The target is a DUF5067 domain-containing protein from Bifidobacterium.

Target sequence: MDSGNYHIKLVSVTKSSNDYEGKPTAILTYELTNKKNENSNFMDVDIQAFQNGHELDTAIYMDQPEGYDAESSTQTIQPGASKTVTVGYVLEDEISPVSIEASGTLDMSDAKVTGEFSLQ

Starting minibinder sequence: GLEEKVREALKYMDYRTQKALRKAFRKAVEEGKADEVLRKFKEQSGNRHYRYIYYLLMNYLRERGLLEEALRKIN

Structure prediction before any mutation:
């Protein structure tokens, strides 16, 4: 079986509001397509963000920033459908590019999708 | 009860978000801000995502014997 469970398209990484502690963040926007023949009741996509070779923590916001849909990652996606998903990350600095690595968590045949984004 | 709500929340969230939340909760307790953070997520709990975070924080505090006091402070 190929990496046929999901298609992942990395769209953008842009600076956003500070997290609940006041730390700078950026929001990854990606498009997820459900390639299975059934509803996805649990979306098990593994995404990691890095700056300067260091993994970034997922951002926790007290107030939702513009362009961030906190429920986007948890909603059911019917077979063949796509959804835009947003995830925030706590930045190490506001200058260095952000590297993204994404794959399906339990799909042994998944190709890893990668991208690097400037914060300019 | 809370147990069922926590189970549902954990099913819904990816493991990296759960990890970030545990770190945030620990820090809130260490800094004496747990009640403030709990209130903020309660106020956002009309949104399912923040409602799940609210449940997870309640459980975190319960496991540490801090939930009853925190609830008194925010009511």
């Amino acid at each position: 079986m190929d990496s046929g469970n999901y298609h992942i398209k990395l769209v953008s990484v842009t600076k956003s509001s500070n997290d609940y502690e006041g730390k700078p963040t950026a929001i990854l926007t990606y498009e997820l397509t459900n390639k299975k023949n059934e509803n996805s009741n649990f979306m098990d996509v593994d995404i990691q963000a890095f700056q300067n070779g260091h993994e970034l923590d997922t951002a926790i916001y007290m107030d939702q920033p513009e362009g961030y849909d906190a429920e986007s990652s948890t909603q059911t996606i019917q077979p063949g459908a796509s959804k835009t998903v947003t995830v925030g990350y706590v930045l190490e600095d506001e200058i260095s590019p952000v590297s993204i690595e994404a794959s399906g968590t339990l799909d042994m045949s998944d190709a890893k999708v990668t991208g690097e984004f400037s914060l300019q | 009860g809370l147990e069922e709500k926590v189970r549902e929340a954990l099913k819904y969230m990816d493991y990296r978000t759960q990890k970030a939340l545990r770190k945030a909760f620990r820090k809130a307790v260490e800094e004496g801000k747990a009640d403030e953070v709990l209130r903020k997520f309660k106020e956002q709990s009309g949104n399912r995502h923040y409602r799940y975070i609210y449940y997870l924080l309640m459980n975190y505090l319960r496991e540490r014997g801090l939930l009853e006091e925190a609830l008194r402070k925010i009511n």

All structures and binding changes described here are computed predictions, and none has been checked by measurement.

Variant A20N+N47R, evaluated against the target, shows a large loss in predicted affinity relative to the starting design. Binder A20, in helix 2, originally rests against target T58, while the loop residue N47 only grazes target Q64 and E71. The variant cannot be placed reliably on the target, so its contacts are unknown and neither mutation can be singled out.

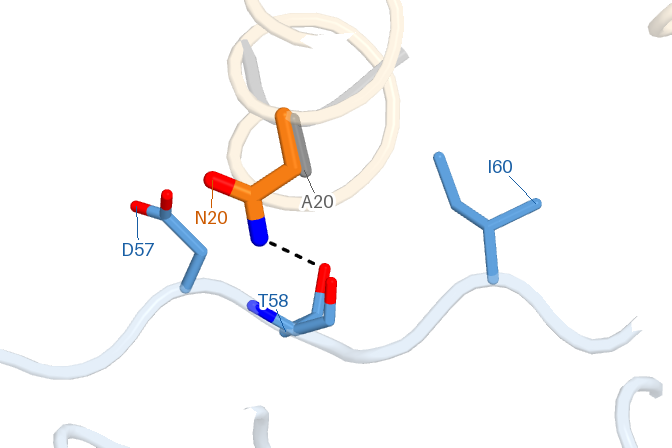
A20N is shown with target D57, T58 and I60, with the old side chain in gray, the new one in orange and target residues in blue. These views use one predicted model apiece and draw its polar contacts as dashes; the text goes by what most predictions agree on, which may be fewer bonds.

According to the prediction, the K11R+A24Q variant binds worse than the running best, which is still the starting design. Before mutation, K11 in binder helix 1 has marginal contact with target F42, and A24 in helix 2 lies against target Y20. No dependable binding geometry emerges afterwards, and this pair alone does not reveal which mutation is responsible.

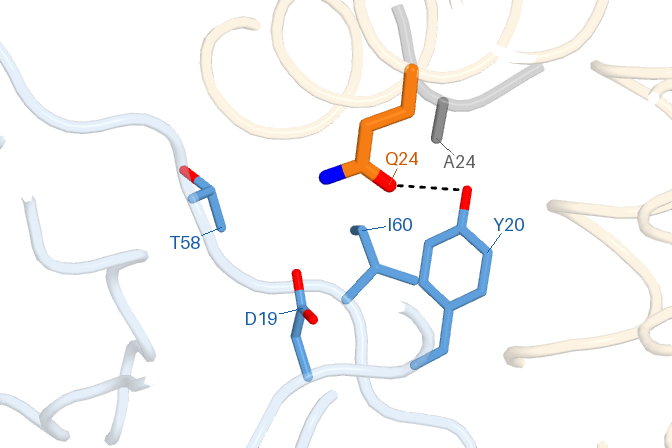
A24Q is shown with target D19, Y20, T58 and I60.

As a variant of the running best, N47S+H49R is predicted to be a weaker binder. Serine at binder position 47 retains only the faint contact with target E71. In helix 4, R49 keeps the histidine's packing against target A70 and adds a hydrogen bond to target Y68 and a backbone hydrogen bond to E71. These apparently favorable contacts do not explain the loss.

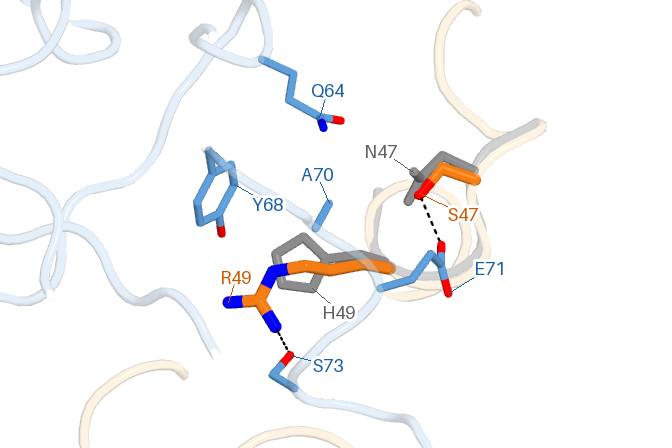
N47S+H49R is shown with target Q64, Y68, A70 and E71.

A24Q alone in the binder produces looser predicted binding than the running best. The complex again becomes uncertain, so this mutation is enough to cause a loss without K11R. Alanine presents a nonpolar methyl group to target Y20, and the polar amide of glutamine may be poorly accommodated there.

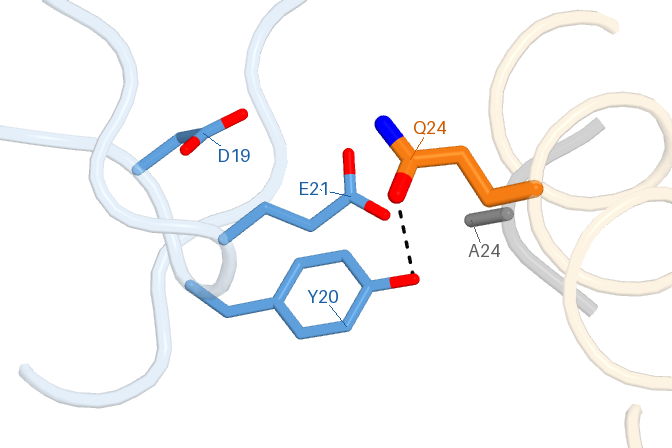
A24Q is shown with target D19, Y20 and E21.

With L21F+H49Q, the modelled complex seems more loosely bound. In the running best, L21 of binder helix 2 contacts target I60, and binder H49 contacts target A70. The variant has no reliable placement. Crowding by phenylalanine and removal of the histidine ring are both plausible causes, but their effects cannot be separated.

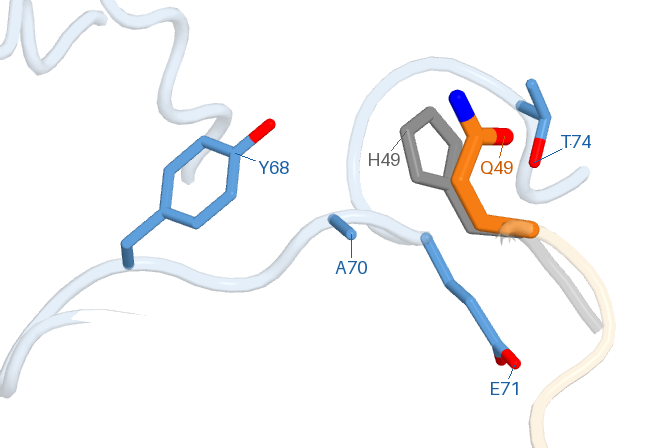
H49Q is shown with target Y68, A70, E71 and T74.

Variant K11R+Y12M shows a gain in predicted affinity and becomes the running best. Binder R11 stays peripheral, now near target M43, and M12 takes over the tyrosine's contact with target T74. Elsewhere, binder A20 gains packing against target I60, binder Y52 meets target T74, and binder R48 hydrogen-bonds to the T74 backbone. A flexible methionine may let the helices settle closer to the target, although neither mutation is tested alone.

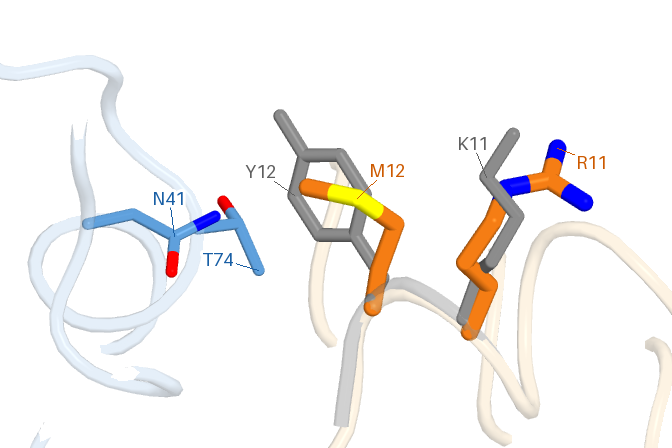
K11R+Y12M is shown with target N41 and T74.

According to the prediction, the A24M variant binds far better than the running best, and the mutation is carried forward. Methionine keeps the contact with target Y20 and extends to target I60, while binder R48 loses its hydrogen bond to the target T74 backbone. Glutamine is similar in length but is unfavorable here, which suggests that the gain comes from filling the space beside Y20 and I60 with a nonpolar chain.

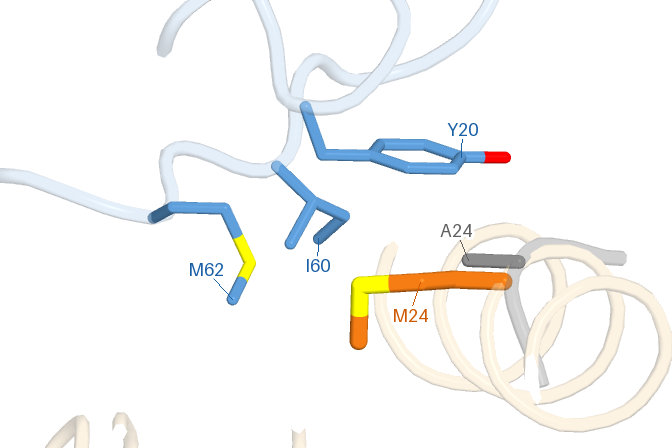
A24M is shown with target Y20, I60 and M62.

As a variant of the running best, R16S is expected to be a weaker binder. R16, in binder helix 2, forms salt bridges with target D46 and E55 and lies against Q48. Serine gives up all of these and merely brushes target T58. This acidic patch appears to need the reach and positive charge that arginine supplies.

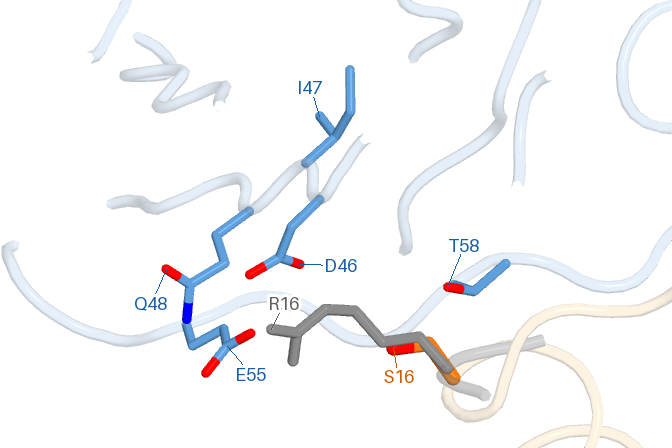
R16S is shown with target D46, Q48, E55 and T58.

A20T in the binder, compared with the running best, produces looser computed binding. Alanine sits against target T58 and I60, whereas threonine keeps the I60 contact and hydrogen-bonds to the T58 backbone. Binder D14 also gains contact with target M43, and binder R48 recovers its bond to the target T74 backbone. The added contacts do not account for the loss, though a branched, polar side chain may fit this close-packed helical site less comfortably than alanine.

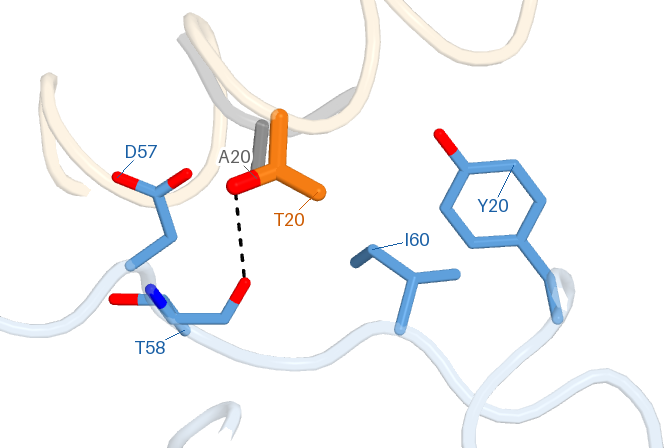
A20T is shown with target Y20, D57, T58 and I60.

With M12S+Q44Y, the predicted complex seems far more loosely bound. Binder S12 scarcely reaches target T74. In helix 3, Y44 exchanges the glutamine's hydrogen bond to the target M62 backbone for packing against M62 and a hydrogen bond to D63. Binder N47 and R48 also lose their packing against target E71, and R48 loses a hydrogen bond to T74. Weakened contact around E71 and T74 may underlie the loss, but the share of each mutation is unknown.

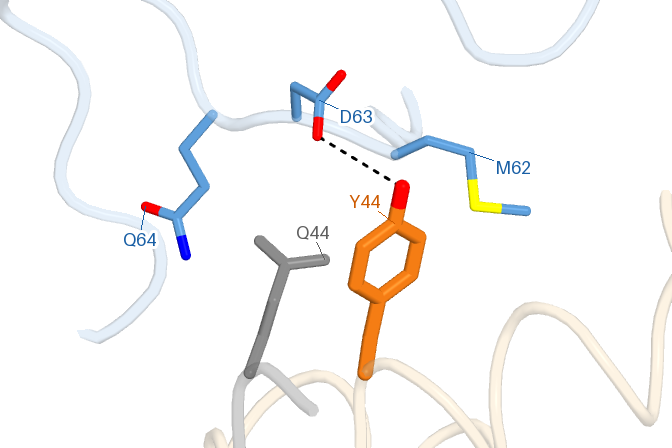
Q44Y is shown with target M62, D63 and Q64.

Variant M24W, evaluated against the target, shows a large loss in predicted affinity. Tryptophan retains the contacts with target Y20 and I60 and also reaches M62, so lost contacts are not the explanation. Its bulky, rigid ring probably fits poorly in a space to which methionine can adapt.

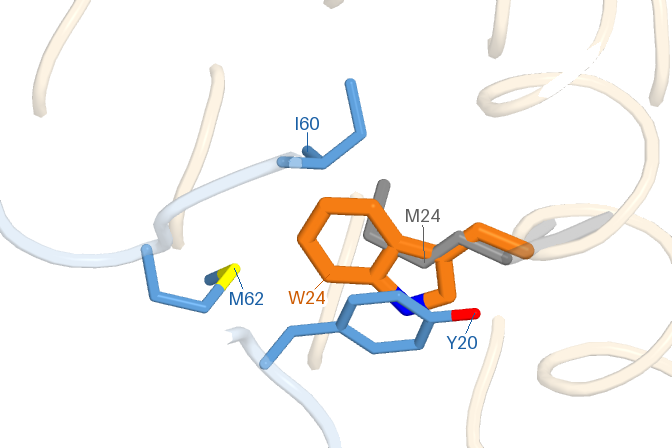
M24W is shown with target Y20, I60 and M62.

According to the prediction, the R11W+Y52F variant binds about as well as the running best, and it is not adopted. Binder W11, like arginine, only skims target M43. In helix 4, F52 preserves the tyrosine's packing against target T74, suggesting that the hydroxyl is dispensable, unless the mutations offset each other.

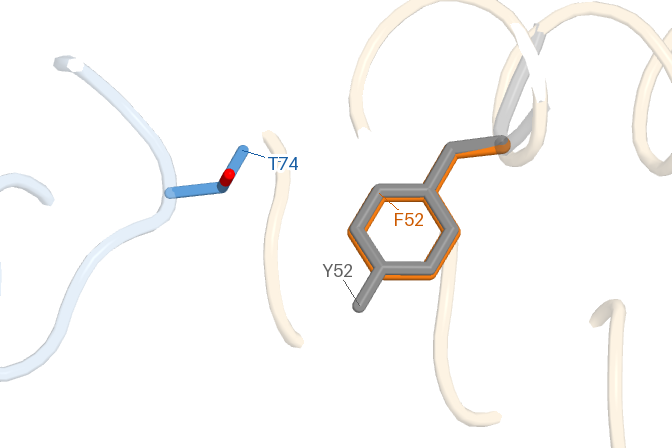
Y52F is shown with target T74.

As a variant of the running best, N47K is modelled as a weaker binder. In the current complex, binder N47 hydrogen-bonds to target Q64 and rests against E71, whereas lysine hardly engages either. Binder R48 and Y50 also lose packing against target E71 and Q64, respectively. New backbone-mediated hydrogen bonds, from binder R48 to target T74 and from binder H49 to target E71, apparently do not compensate. The short amide seems to suit this loop better than a long, charged chain.

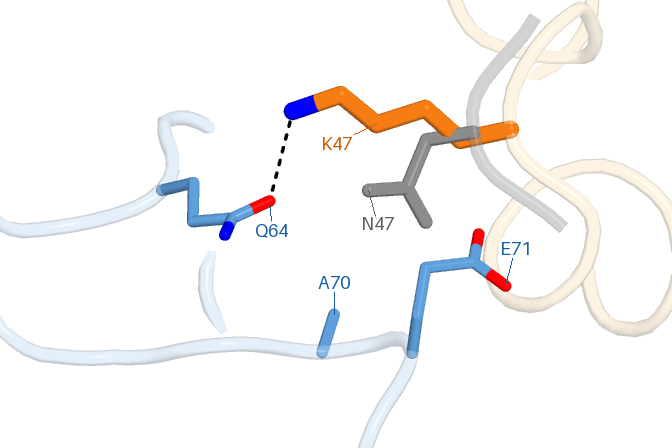
N47K is shown with target Q64, A70 and E71.

Y50Q in the binder produces looser predicted binding than the running best. Y50, in helix 4, hydrogen-bonds to the target Y61 backbone and leans against Q64. Glutamine bonds to the backbones of target Y61 and M62 but lacks that packing. Among other shifts, binder R48 gains a salt bridge with target E71, while binder M12 and K27 lose packing against target T74 and E21. The aromatic ring probably provides support that extra polar contacts cannot replace.

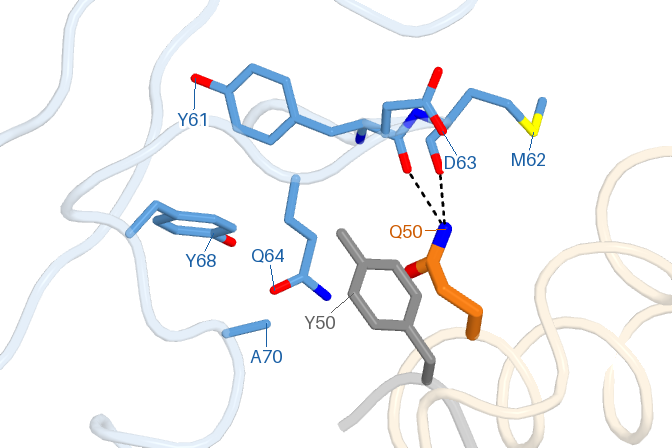
Y50Q is shown with target Y61, M62, Q64 and A70.

With R11M, the modelled complex seems about as tightly bound, and the running best is retained. Both side chains make only glancing contact with target M43. Binder R48 regains its hydrogen bond to the target T74 backbone without evident benefit. Together with R11W+Y52F, this suggests that binder position 11 contributes little.

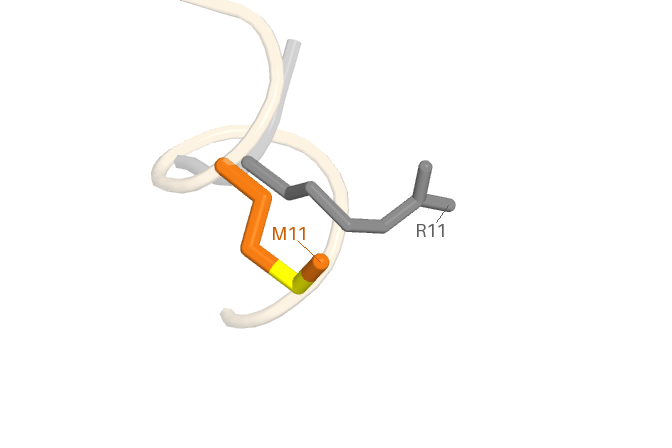
R11M is shown with no target residue close enough to be drawn.

Variant H49Y shows a gain in computed affinity and becomes the running best. Tyrosine maintains the contact with target A70 and extends it to T74, a turn further along the same target helix. Its larger ring plausibly covers the methyl groups of both residues. The earlier losses with arginine and glutamine are consistent with a preference for an aromatic side chain, although each came with another mutation.

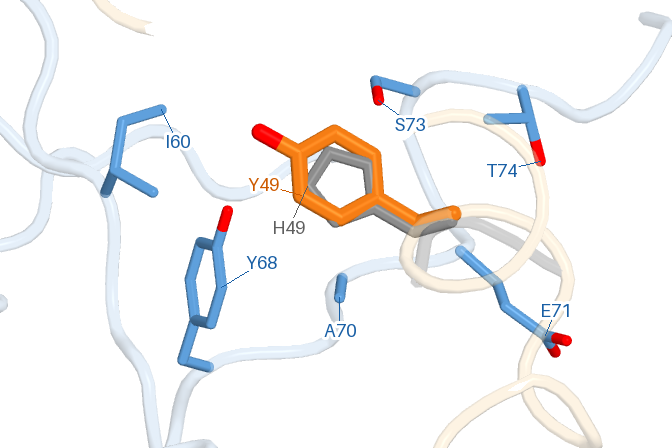
H49Y is shown with target Y68, A70, E71 and T74.

According to the prediction, M24W, now on the background containing Y49, binds far worse than the running best. Tryptophan again adds target M62 to the contacts with Y20 and I60. The repeated loss points to a local problem of size or shape that the change in binder helix 4 does not relieve.

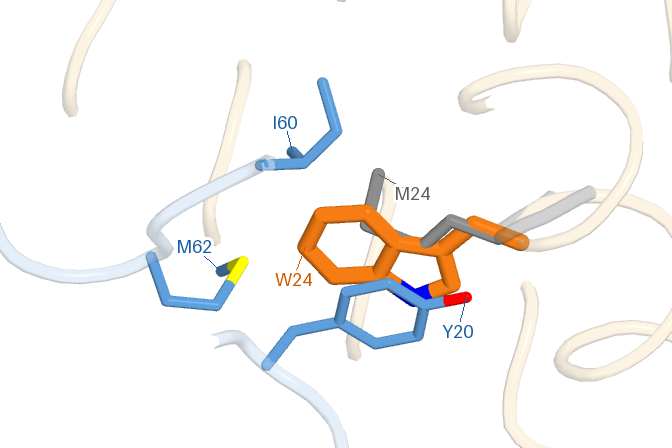
M24W is shown with target Y20, I60 and M62.

As a variant of the running best, K23H is predicted to be a roughly equivalent binder, and it is not kept. Binder K23, in helix 2, pairs with target D57 in the starting design but now lies near the like-charged target K23. Histidine removes that pairing of like charges and makes only slight contact with target Y20 and E21. The repulsion is therefore probably weak, perhaps because solvent screens it.

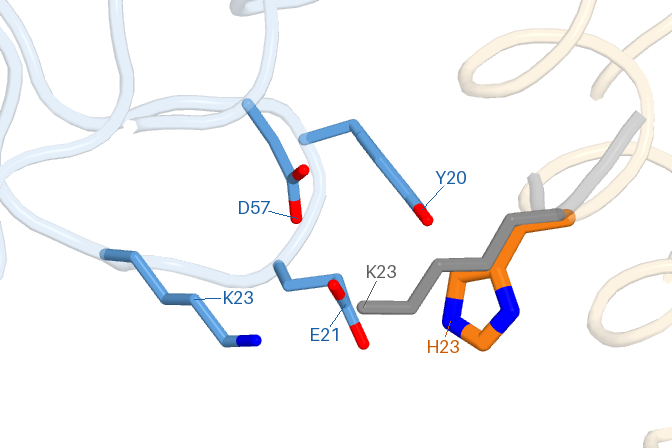
K23H is shown with target Y20, E21, K23 and D57.

The best design overall carries K11R+Y12M+A24M+H49Y. It is predicted to bind far better than the starting design, and its interface is modelled with confidence.

Final sequence: GLEEKVREALRMMDYRTQKALRKMFRKAVEEGKADEVLRKFKEQSGNRYYRYIYYLLMNYLRERGLLEEALRKIN

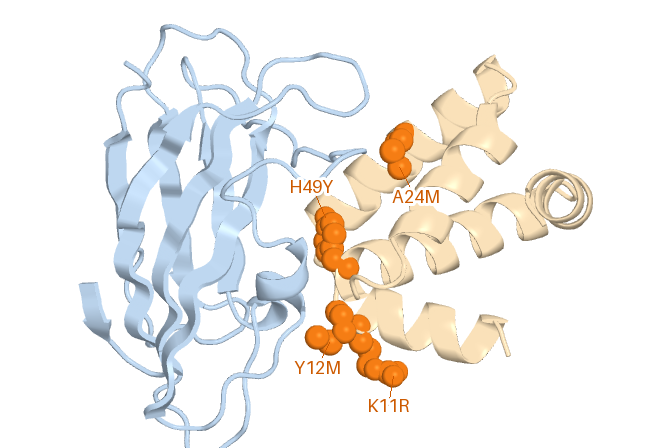
The final complex is shown with the target in pale blue, the binder in pale orange and the side chains of K11R+Y12M+A24M+H49Y as orange spheres.

The predictions favor a binder that covers target Y20, I60 and M62 with well-fitted nonpolar side chains. Binder position 24 has the clearest preference: flexible methionine outperforms small alanine, polar glutamine and bulky tryptophan. Alanine is the best residue tried at position 20, where it joins binder L21 against target I60, while binder V37, K40 and F41 contact target M62. Along the target helix bearing A70 and T74, the predictions favor tyrosine at binder position 49. Binder M12 and an aromatic ring at position 52 also meet T74, although the evidence for them comes from paired mutations.

Around this packing, the favored binder residues are arginine at 16 for target D46 and E55, asparagine at 47 for target Q64 and E71, and tyrosine at 50 for both ring packing and a hydrogen bond to the target Y61 backbone. Binder positions 11 and 23 appear tolerant. The predictions disfavor polar replacements at 20 and 24, excess bulk at 24, lysine at 47, and shortening the side chains at 16 or 50. Extra hydrogen bonds alone are a poor guide, since several variants gain them and still lose predicted affinity.